# Mutational analysis of a minibinder against holo-[acyl-carrier-protein] synthase

The surface covered by the binder was mainly a face of β-strands, bordered by helical residues, on the holo-[acyl-carrier-protein] synthase of a Deltaproteobacteria bacterium. The 92-residue minibinder met it chiefly through its fifth helix and the preceding loop, with further contacts from helix 1. All structures and binding effects described here were computed, not measured.

Target sequence: MKTSNGVCSTGIDIVYIPRLVKYINDEAFLDRLLTDVEREYIFTKKIPYKHLAGRFAAKEAVMKALGTGWDKGIGWRDIEVINTPDGRPAVRLHSKAKDIVQSKNIFLSISYAKDIAVACAVLEGANELSHSNPCL

Starting binder sequence: GKLNITKEEFLQILAKLYDKDAKDVEKILEDMGIDLDLLLGMTPEEVAEKIKEYEKENGVEQESYDKKNEDQVLAILIIVIALAVTAYLASQ

In silico complex, binder last:
């Protein structure tokens, strides 16, 4: 049974929510950052720019967990954050981002406290990979 | 079970976030009264209850998660500890 030592990497990002207020009506920014599903989700919320900040933090956290950068052929829309009916965030990867993660799993959490949004992504190895090939 | 991370790995995450040595982060947590060995030895459900207490006391809102999922609970624990450390450092 493989229960411990499955974490390959983590990423955490903190975003100042007011930073996003000016972008909530910026169509070019929203189109570059969000998929249609993500845009629809945040505009169902009472405070859309808070959830925009959550998405921003989540995409940054995932990018950090993948160990790469935005200038490596991965766009913001390639890291898609979706929510289950009970509100749980999950990550759907596209294009090159999907290729990097392969069979590994990404777990995502998003929290809000006063004026900040914080996201943490945990990348877990699929299973029995040799310890001689550390993910971190 | 317990959370899927070692104490050293957890400290390294925070060390990178705050640009500090892991030893300095460990001392900060000790000064704050945070027993990382205890937390990482708990079940995901036990950690989730501790997180819920902290969030209630400190006005933290979180998106839903599966409190039985070790990695989701770990991610939120990292967030909560980071929030606490950030507040502590701001007060110094």
């Amino acid at each position: 049974m493989k229960t411990s030592n499955g974490v390959c990497s983590t990423g955490i990002d903190i975003v100042y929510i007011p930073r996003l207020v000016k972008y909530i009506n910026d169509e070019a920014f929203l189109d570059r950052l969000l998929t249609d599903v993500e845009r629809e989700y945040i505009f169902t919320k009472k405070i859309p720019y808070k959830h925009l900040a959550g998405r921003f933090a989540a995409k940054e956290a995932v990018m950090k967990a993948l160990g790469t950068g935005w200038d490596k052929g991965i766009g913001w829309r390639d890291i898609e954050v979706i929510n289950t009916p009970d509100g749980r965030p999950a990550v759907r990867l596209h294009s090159k981002a999907k290729d990097i993660v392969q069979s590994k799993n990404i777990f995502l959490s998003i929290s809000y406290a006063k004026d900040i949004a914080v996201a943490c992504a945990v990348l877990e190895g699929a299973n029995e990979l040799s310890h001689s090939n550390p993910c971190l | 079970g317990k959370l899927n991370i070692t104490k050293e790995e957890f400290l390294q995450i925070l060390a990178k976030l705050y640009d500090k040595d892991a030893k300095d982060v460990e001392k900060i947590l000790e000064d704050m009264g945070i027993d990382l060995d205890l937390l990482l030895g708990m079940t995901p459900e036990e950690v989730a209850e501790k997180i819920k207490e902290y969030e209630k006391e400190n006005g933290v809102e979180q998106e839903s998660y599966d409190k039985k999922n070790e990695d989701q609970v770990l991610a939120i624990l990292i967030i909560v500890i980071a929030l606490a450390v950030t507040a502590y450092l701001a007060s110094q």

Each round introduced a mutation into the best design so far, called the parent, and compared the variant with it.

## Round 1: E63->D

The binder's loop residue E63 hydrogen-bonded to target N83 and Y112, lay against P89, I110 and Y112, and paired its backbone with I110. With E63->D on the binder, predicted binding went down relative to the parent, which was kept. The variant could not be placed reliably on the target. Aspartate retains the charge but is one methylene shorter, so it may have failed to reach the polar partners.

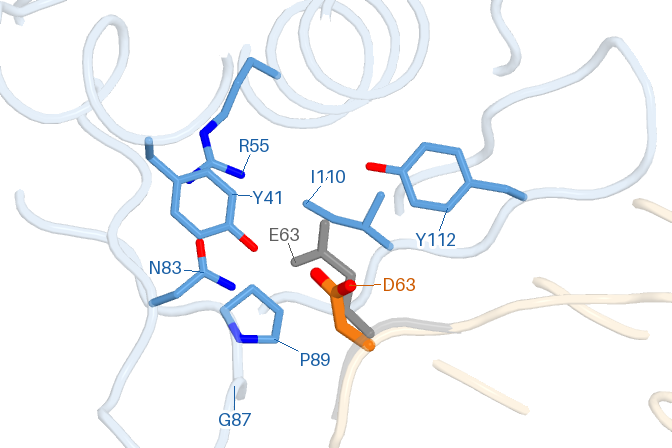
E63->D near target N83, P89, I110 and Y112, with the old side chain gray, the new one orange and target residues blue. In every panel, a dashed line is a polar contact in that particular model; the text goes by what most predictions agree on, which may be fewer bonds.

## Round 2: I79->L

I79, in helix 5 of the binder, rested on target S109, V118, A119 and C120. Of the parent and the I79->L variant, the better predicted binder was the parent, and no trustworthy pose emerged for the variant. Leucine has the same volume as isoleucine but branches farther from the backbone, a shape that perhaps fitted poorly against the strands.

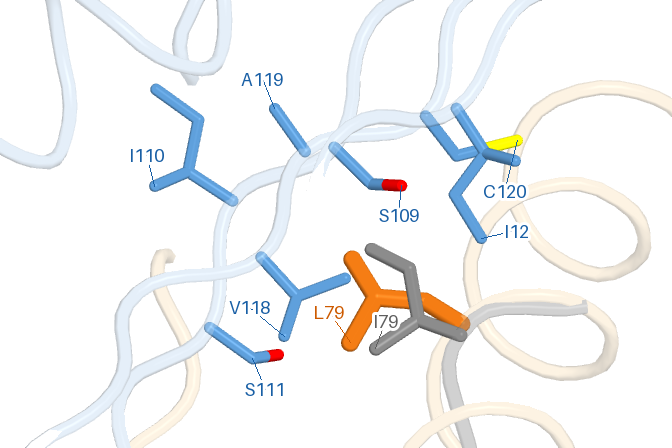
I79->L with target S109, V118, A119 and C120.

## Round 3: V60->I

V60, in the binder's loop, only grazed target S111, Y112 and A113. For the V60->I variant, computed binding persisted essentially unchanged, and the parent stayed. Isoleucine grazed the same residues, suggesting that the extra carbon found nothing to fill.

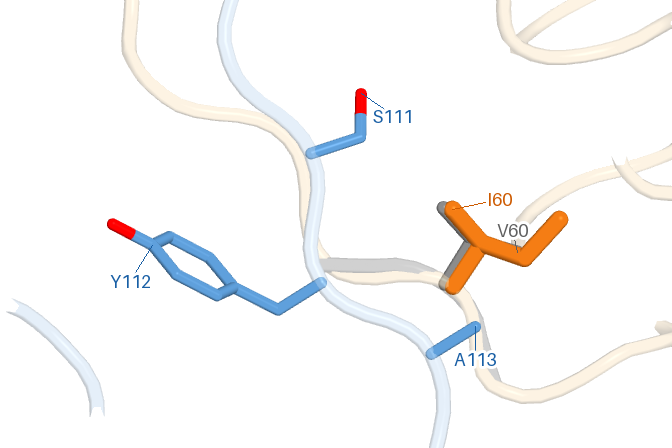
V60->I beside target S111, Y112 and A113.

## Round 4: E9->D

E9, in binder helix 1, had only a marginal contact with target L136. E9->D left predicted binding flat and was not retained. The aspartate lay against target M1, and binder Q62 gained hydrogen bonds to S111 and the I110 backbone, without evident benefit. Position 9 appeared to be peripheral.

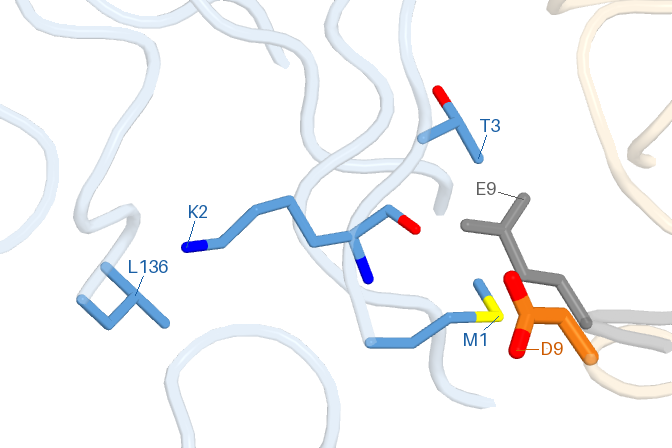
E9->D with target M1, K2, T3 and L136.

## Round 5: I76->F

I76, in binder helix 5, leaned on target S109. Between the parent and the I76->F variant, neither was clearly the better predicted binder, so isoleucine remained. Phenylalanine also leaned on S109, while binder S64 lost contact with G87. The ring was apparently accommodated but found no new partner.

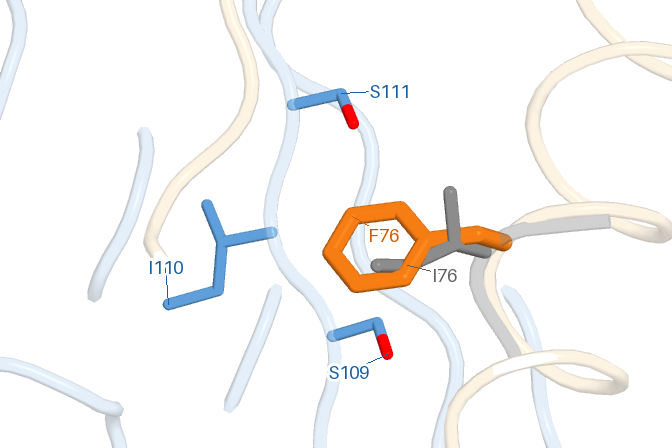
I76->F beside target S109, I110 and S111.

## Round 6: N4->E

N4, in a loop near the binder's amino terminus, sat against target V7. For the N4->E variant, modelled binding stayed about the same, and the parent was kept. Glutamate only brushed N5 and V7, which suggested that the original contact contributed little.

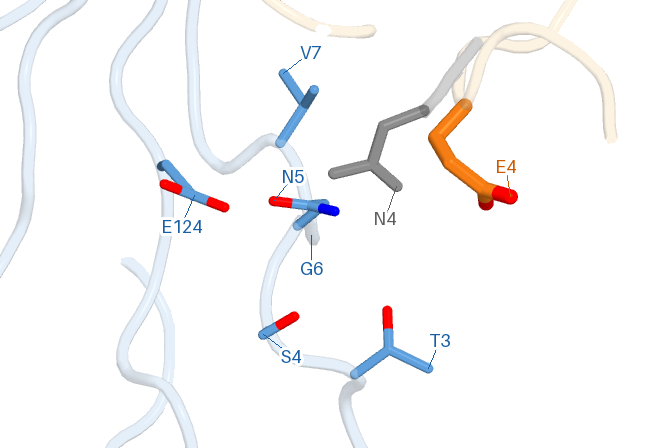
N4->E with target N5, G6, V7 and E124.

## Round 7: N4->D

The same binder asparagine, still resting on target V7, was next replaced by an acid of similar size. N4->D gave predicted binding level with the parent's and was set aside. Aspartate made only glancing contact with N5, G6 and V7. This edge of the interface thus seemed to tolerate a negative charge on either length of side chain.

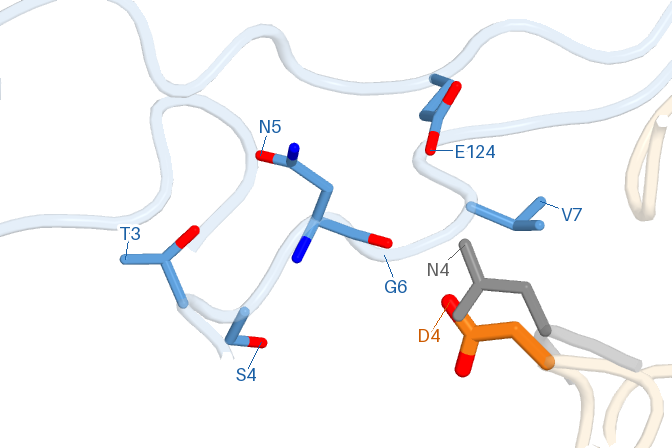
N4->D with target N5, G6, V7 and E124.

## Round 8: L74->A

L74, in binder helix 5, made a nonpolar contact with target V122. Of the parent and the L74->A variant, the parent was predicted to bind better and was retained. Alanine had no lasting contact with the target, and its methyl group was probably too short to cover V122. New hydrogen bonds from binder Q62 to S111 and the I110 backbone did not compensate.

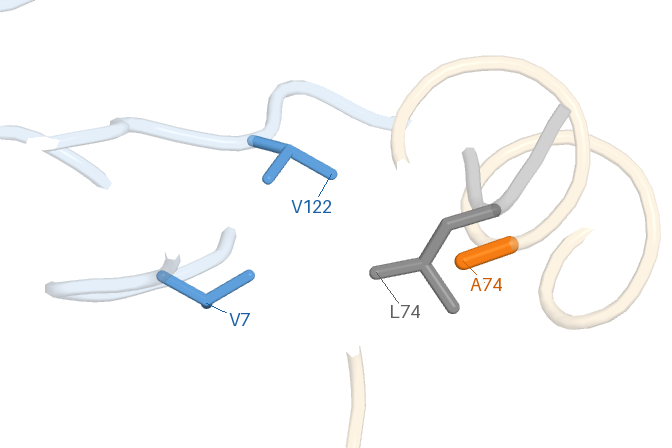
L74->A with target V7 and V122.

## Round 9: E63->K

This mutation reversed the charge of binder E63, which bonded to target N83 and Y112 and lay along P89 and I110. For the E63->K variant, predicted binding deteriorated, and glutamate stayed. As with aspartate, no dependable pose was obtained. Lysine offers length but cannot accept hydrogen bonds through its side chain, so the two substitutions together suggested a need for both reach and a carboxylate.

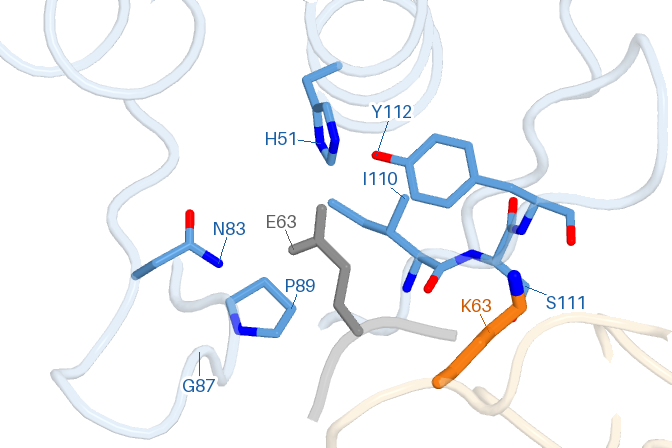
E63->K, laid onto the parent's pose, among target H51, N83, P89, I110 and Y112.

## Round 10: L74->M

Binder L74, the neighbor of target V122, was exchanged for a longer, more flexible residue. With L74->M, predicted binding was flat, and the parent stood. Methionine kept the V122 contact and also reached V7. Taken with the alanine result, this implied that nonpolar bulk mattered here more than exact shape.

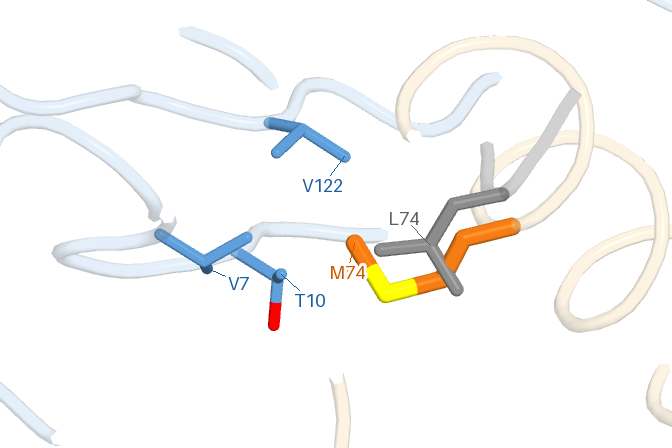
L74->M with target V7, T10 and V122.

## Round 11: I79->T

Binder I79 presented a purely hydrocarbon side chain to target S109, V118, A119 and C120. Of the parent and the I79->T variant, the better predicted binder was the variant, by a large margin, and it became the new parent.

Threonine preserved those contacts and added hydrogen bonds to S109 and S111. Elsewhere, binder Q62 bonded to the same serines and Y18 came to rest on I14, while the contacts of Q72 with F107 and of A75 with C120 were lost. Like isoleucine, and unlike leucine, threonine branches at the β-carbon. It probably kept a suitable shape while giving the serine hydroxyls a partner that a hydrocarbon could not provide.

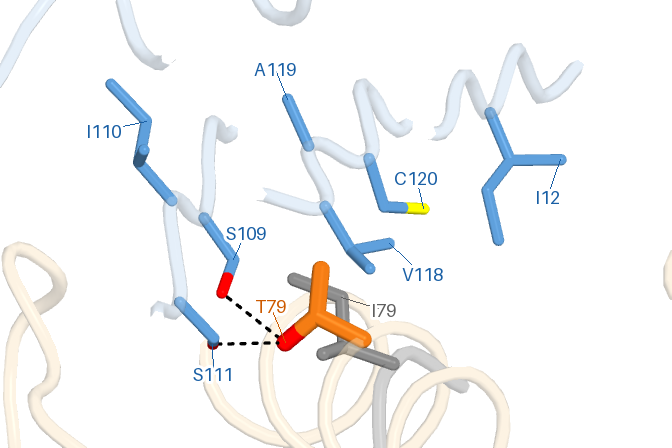
I79->T with target S109, S111, V118, A119 and C120.

## Round 12: D71->N

D71, in binder helix 5, touched target F107, V122 and E124, which placed its negative charge close to that of E124. For the D71->N variant, predicted binding improved, and this design, now carrying T79 and N71, became the parent.

Asparagine stayed against F107 and V122 and hydrogen-bonded to E124 and the backbone of N5. Binder Q72 regained F107, and L83 gained contact with Y112. The likely explanation was that a neutral amide of nearly the same shape replaced charge repulsion with hydrogen bonding.

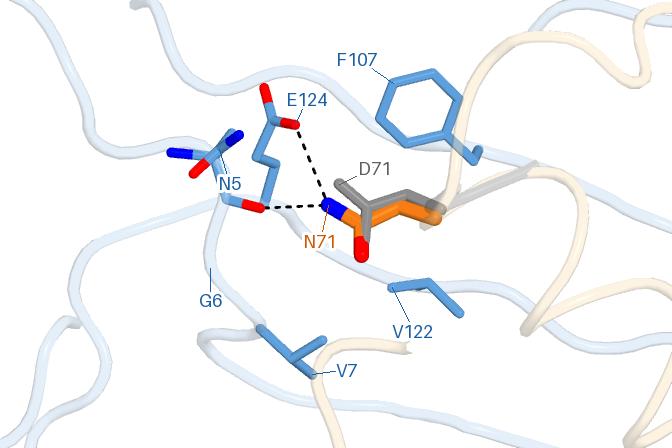
D71->N with target N5, F107, V122 and E124.

## Round 13: Q62->F

In the new parent, the binder's loop residue Q62 hydrogen-bonded to target S109 and S111. Q62->F sent predicted binding down and was discarded. Phenylalanine lay against S111 but bonded to neither serine. Binder S64 also shifted from L108 and S109 toward D86, G87 and R88, and E63 lost its hydrogen bond to H51. A bulky ring with no polar group was probably ill suited to these hydroxyls.

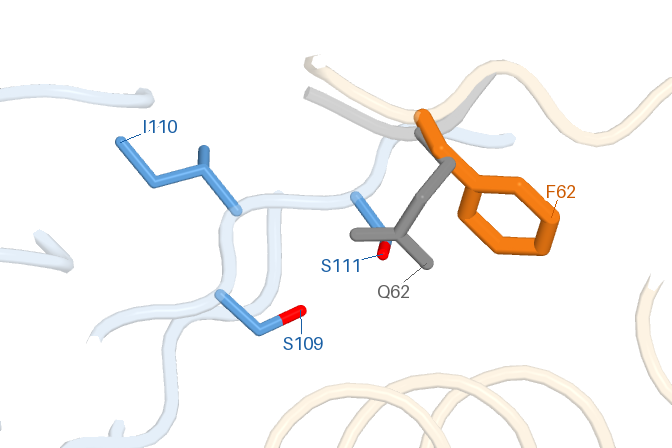
Q62->F beside target S109, I110 and S111.

## Round 14: A75->K

A75, in binder helix 5, faced target F107, S109, C120 and V122 with only slight contact. Of the parent and the A75->K variant, the parent was by far the better predicted binder and was kept.

Lysine lay against F107 and V122 and even formed a salt bridge with E124. However, hydrogen bonds were lost from binder N4, E63 and S64 to target N5, H51 and L108, respectively. The contacts alone did not account for so large a decline. Possibly the long, charged side chain crowded a narrow, largely nonpolar space and disturbed the seating of the helix.

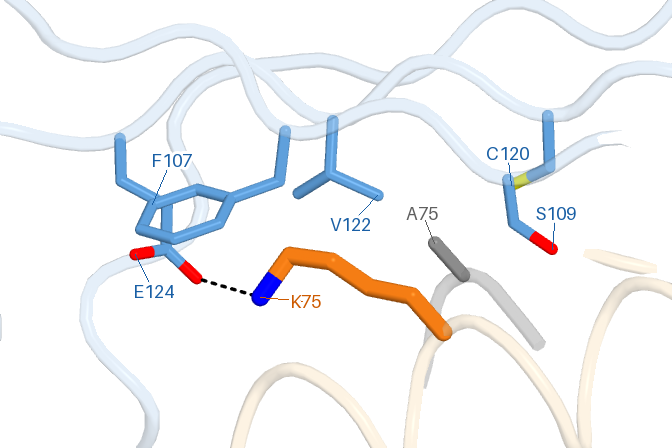
A75->K with target F107, S109, C120, V122 and E124.

## Round 15: E61->R

E61, in the binder's loop, formed a salt bridge with target K50 and lay against Y112, with which it also shared backbone hydrogen bonding. For the E61->R variant, computed binding weakened, and the parent remained. Arginine preserved the Y112 contacts but not the salt bridge, and binder E63 lost its links to H51 and R55. A positive charge was probably unwelcome at this basic border of the site.

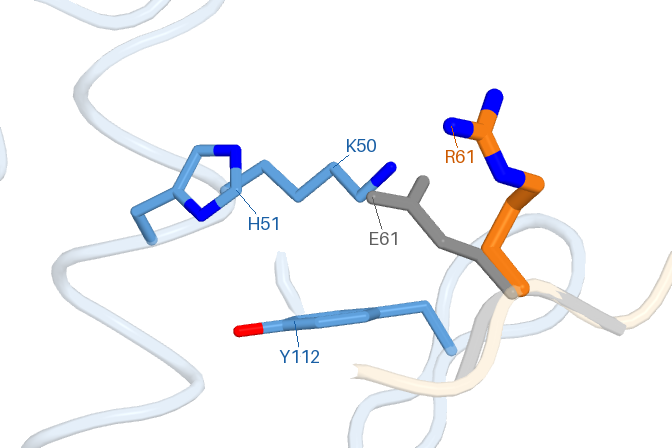
E61->R with target K50, H51 and Y112.

## Round 16: I78->V

I78, in binder helix 5, rested on target I12 and C120. With I78->V, predicted binding was about even with the parent's, and isoleucine was retained. Valine reached both residues, so the extra carbon of isoleucine appeared dispensable.

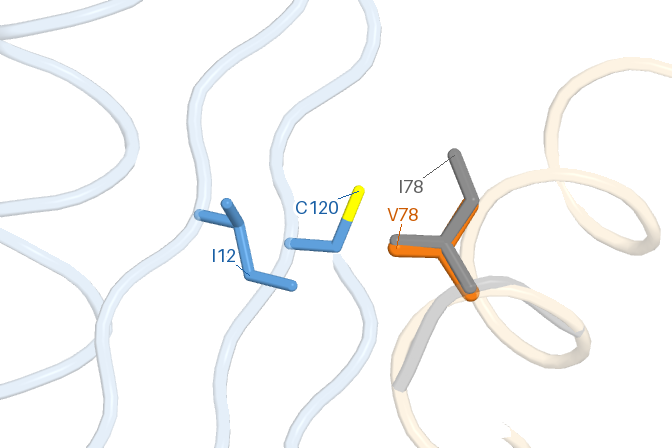
I78->V with target I12 and C120.

## Round 17: Q62->S

Binder Q62, hydrogen-bonded to target S109 and S111, was shortened to serine. Of the parent and the Q62->S variant, neither emerged as the better predicted binder, and the parent was kept.

Serine bonded to S111 but not to S109. Binder S64 shifted and E63 lost H51, much as with phenylalanine, so those rearrangements were unlikely to explain the decline in round 13. Loss of the S111 bond, or the bulk of the ring, was the more plausible cause.

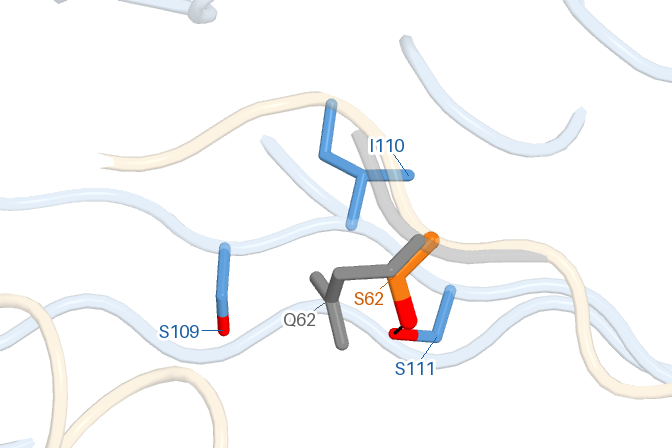
Q62->S beside target S109, I110 and S111.

## The resulting design

The best design overall carried I79->T + D71->N. Its interface was modelled with confidence, and its predicted binding was far better than that of the starting design.

Final binder sequence: GKLNITKEEFLQILAKLYDKDAKDVEKILEDMGIDLDLLLGMTPEEVAEKIKEYEKENGVEQESYDKKNENQVLAILITVIALAVTAYLASQ

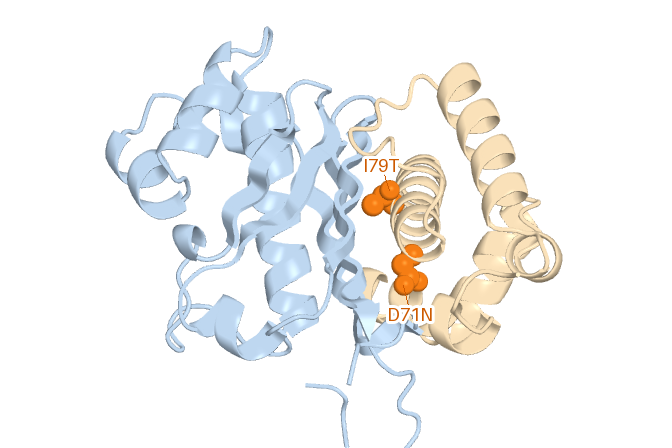
The whole final complex, with the target pale blue, the binder pale orange and the side chains of I79->T + D71->N as orange spheres.

## What the target wanted from a binder

Along helix 5, the predictions favored a small, β-branched hydroxyl side chain at binder position 79, able to bond to target S109 and S111 while resting on V118 and C120. At 71 they favored a neutral amide beside target E124, and at 75, alanine over lysine. Nonpolar residues suited the flanks: isoleucine or valine at 78, and leucine or methionine at 74, although 74 was tested only in the starting design and was not among the main final contacts.

In the binder's loop, the predictions favored glutamate at 61 and 63, facing target K50, H51 and R55, with backbones paired to Y112 and I110. Position 62 accepted glutamine or serine, either of which could bond to S111. Positions 4, 9, 60 and 76 were indifferent to the substitutions tried.

The changes to avoid, according to the predictions, were a positive charge at 61 or 63, a shortened acid at 63, an aromatic ring at 62, an acid at 71, truncation at 74, leucine at 79 and especially lysine at 75, even with a salt bridge within its reach.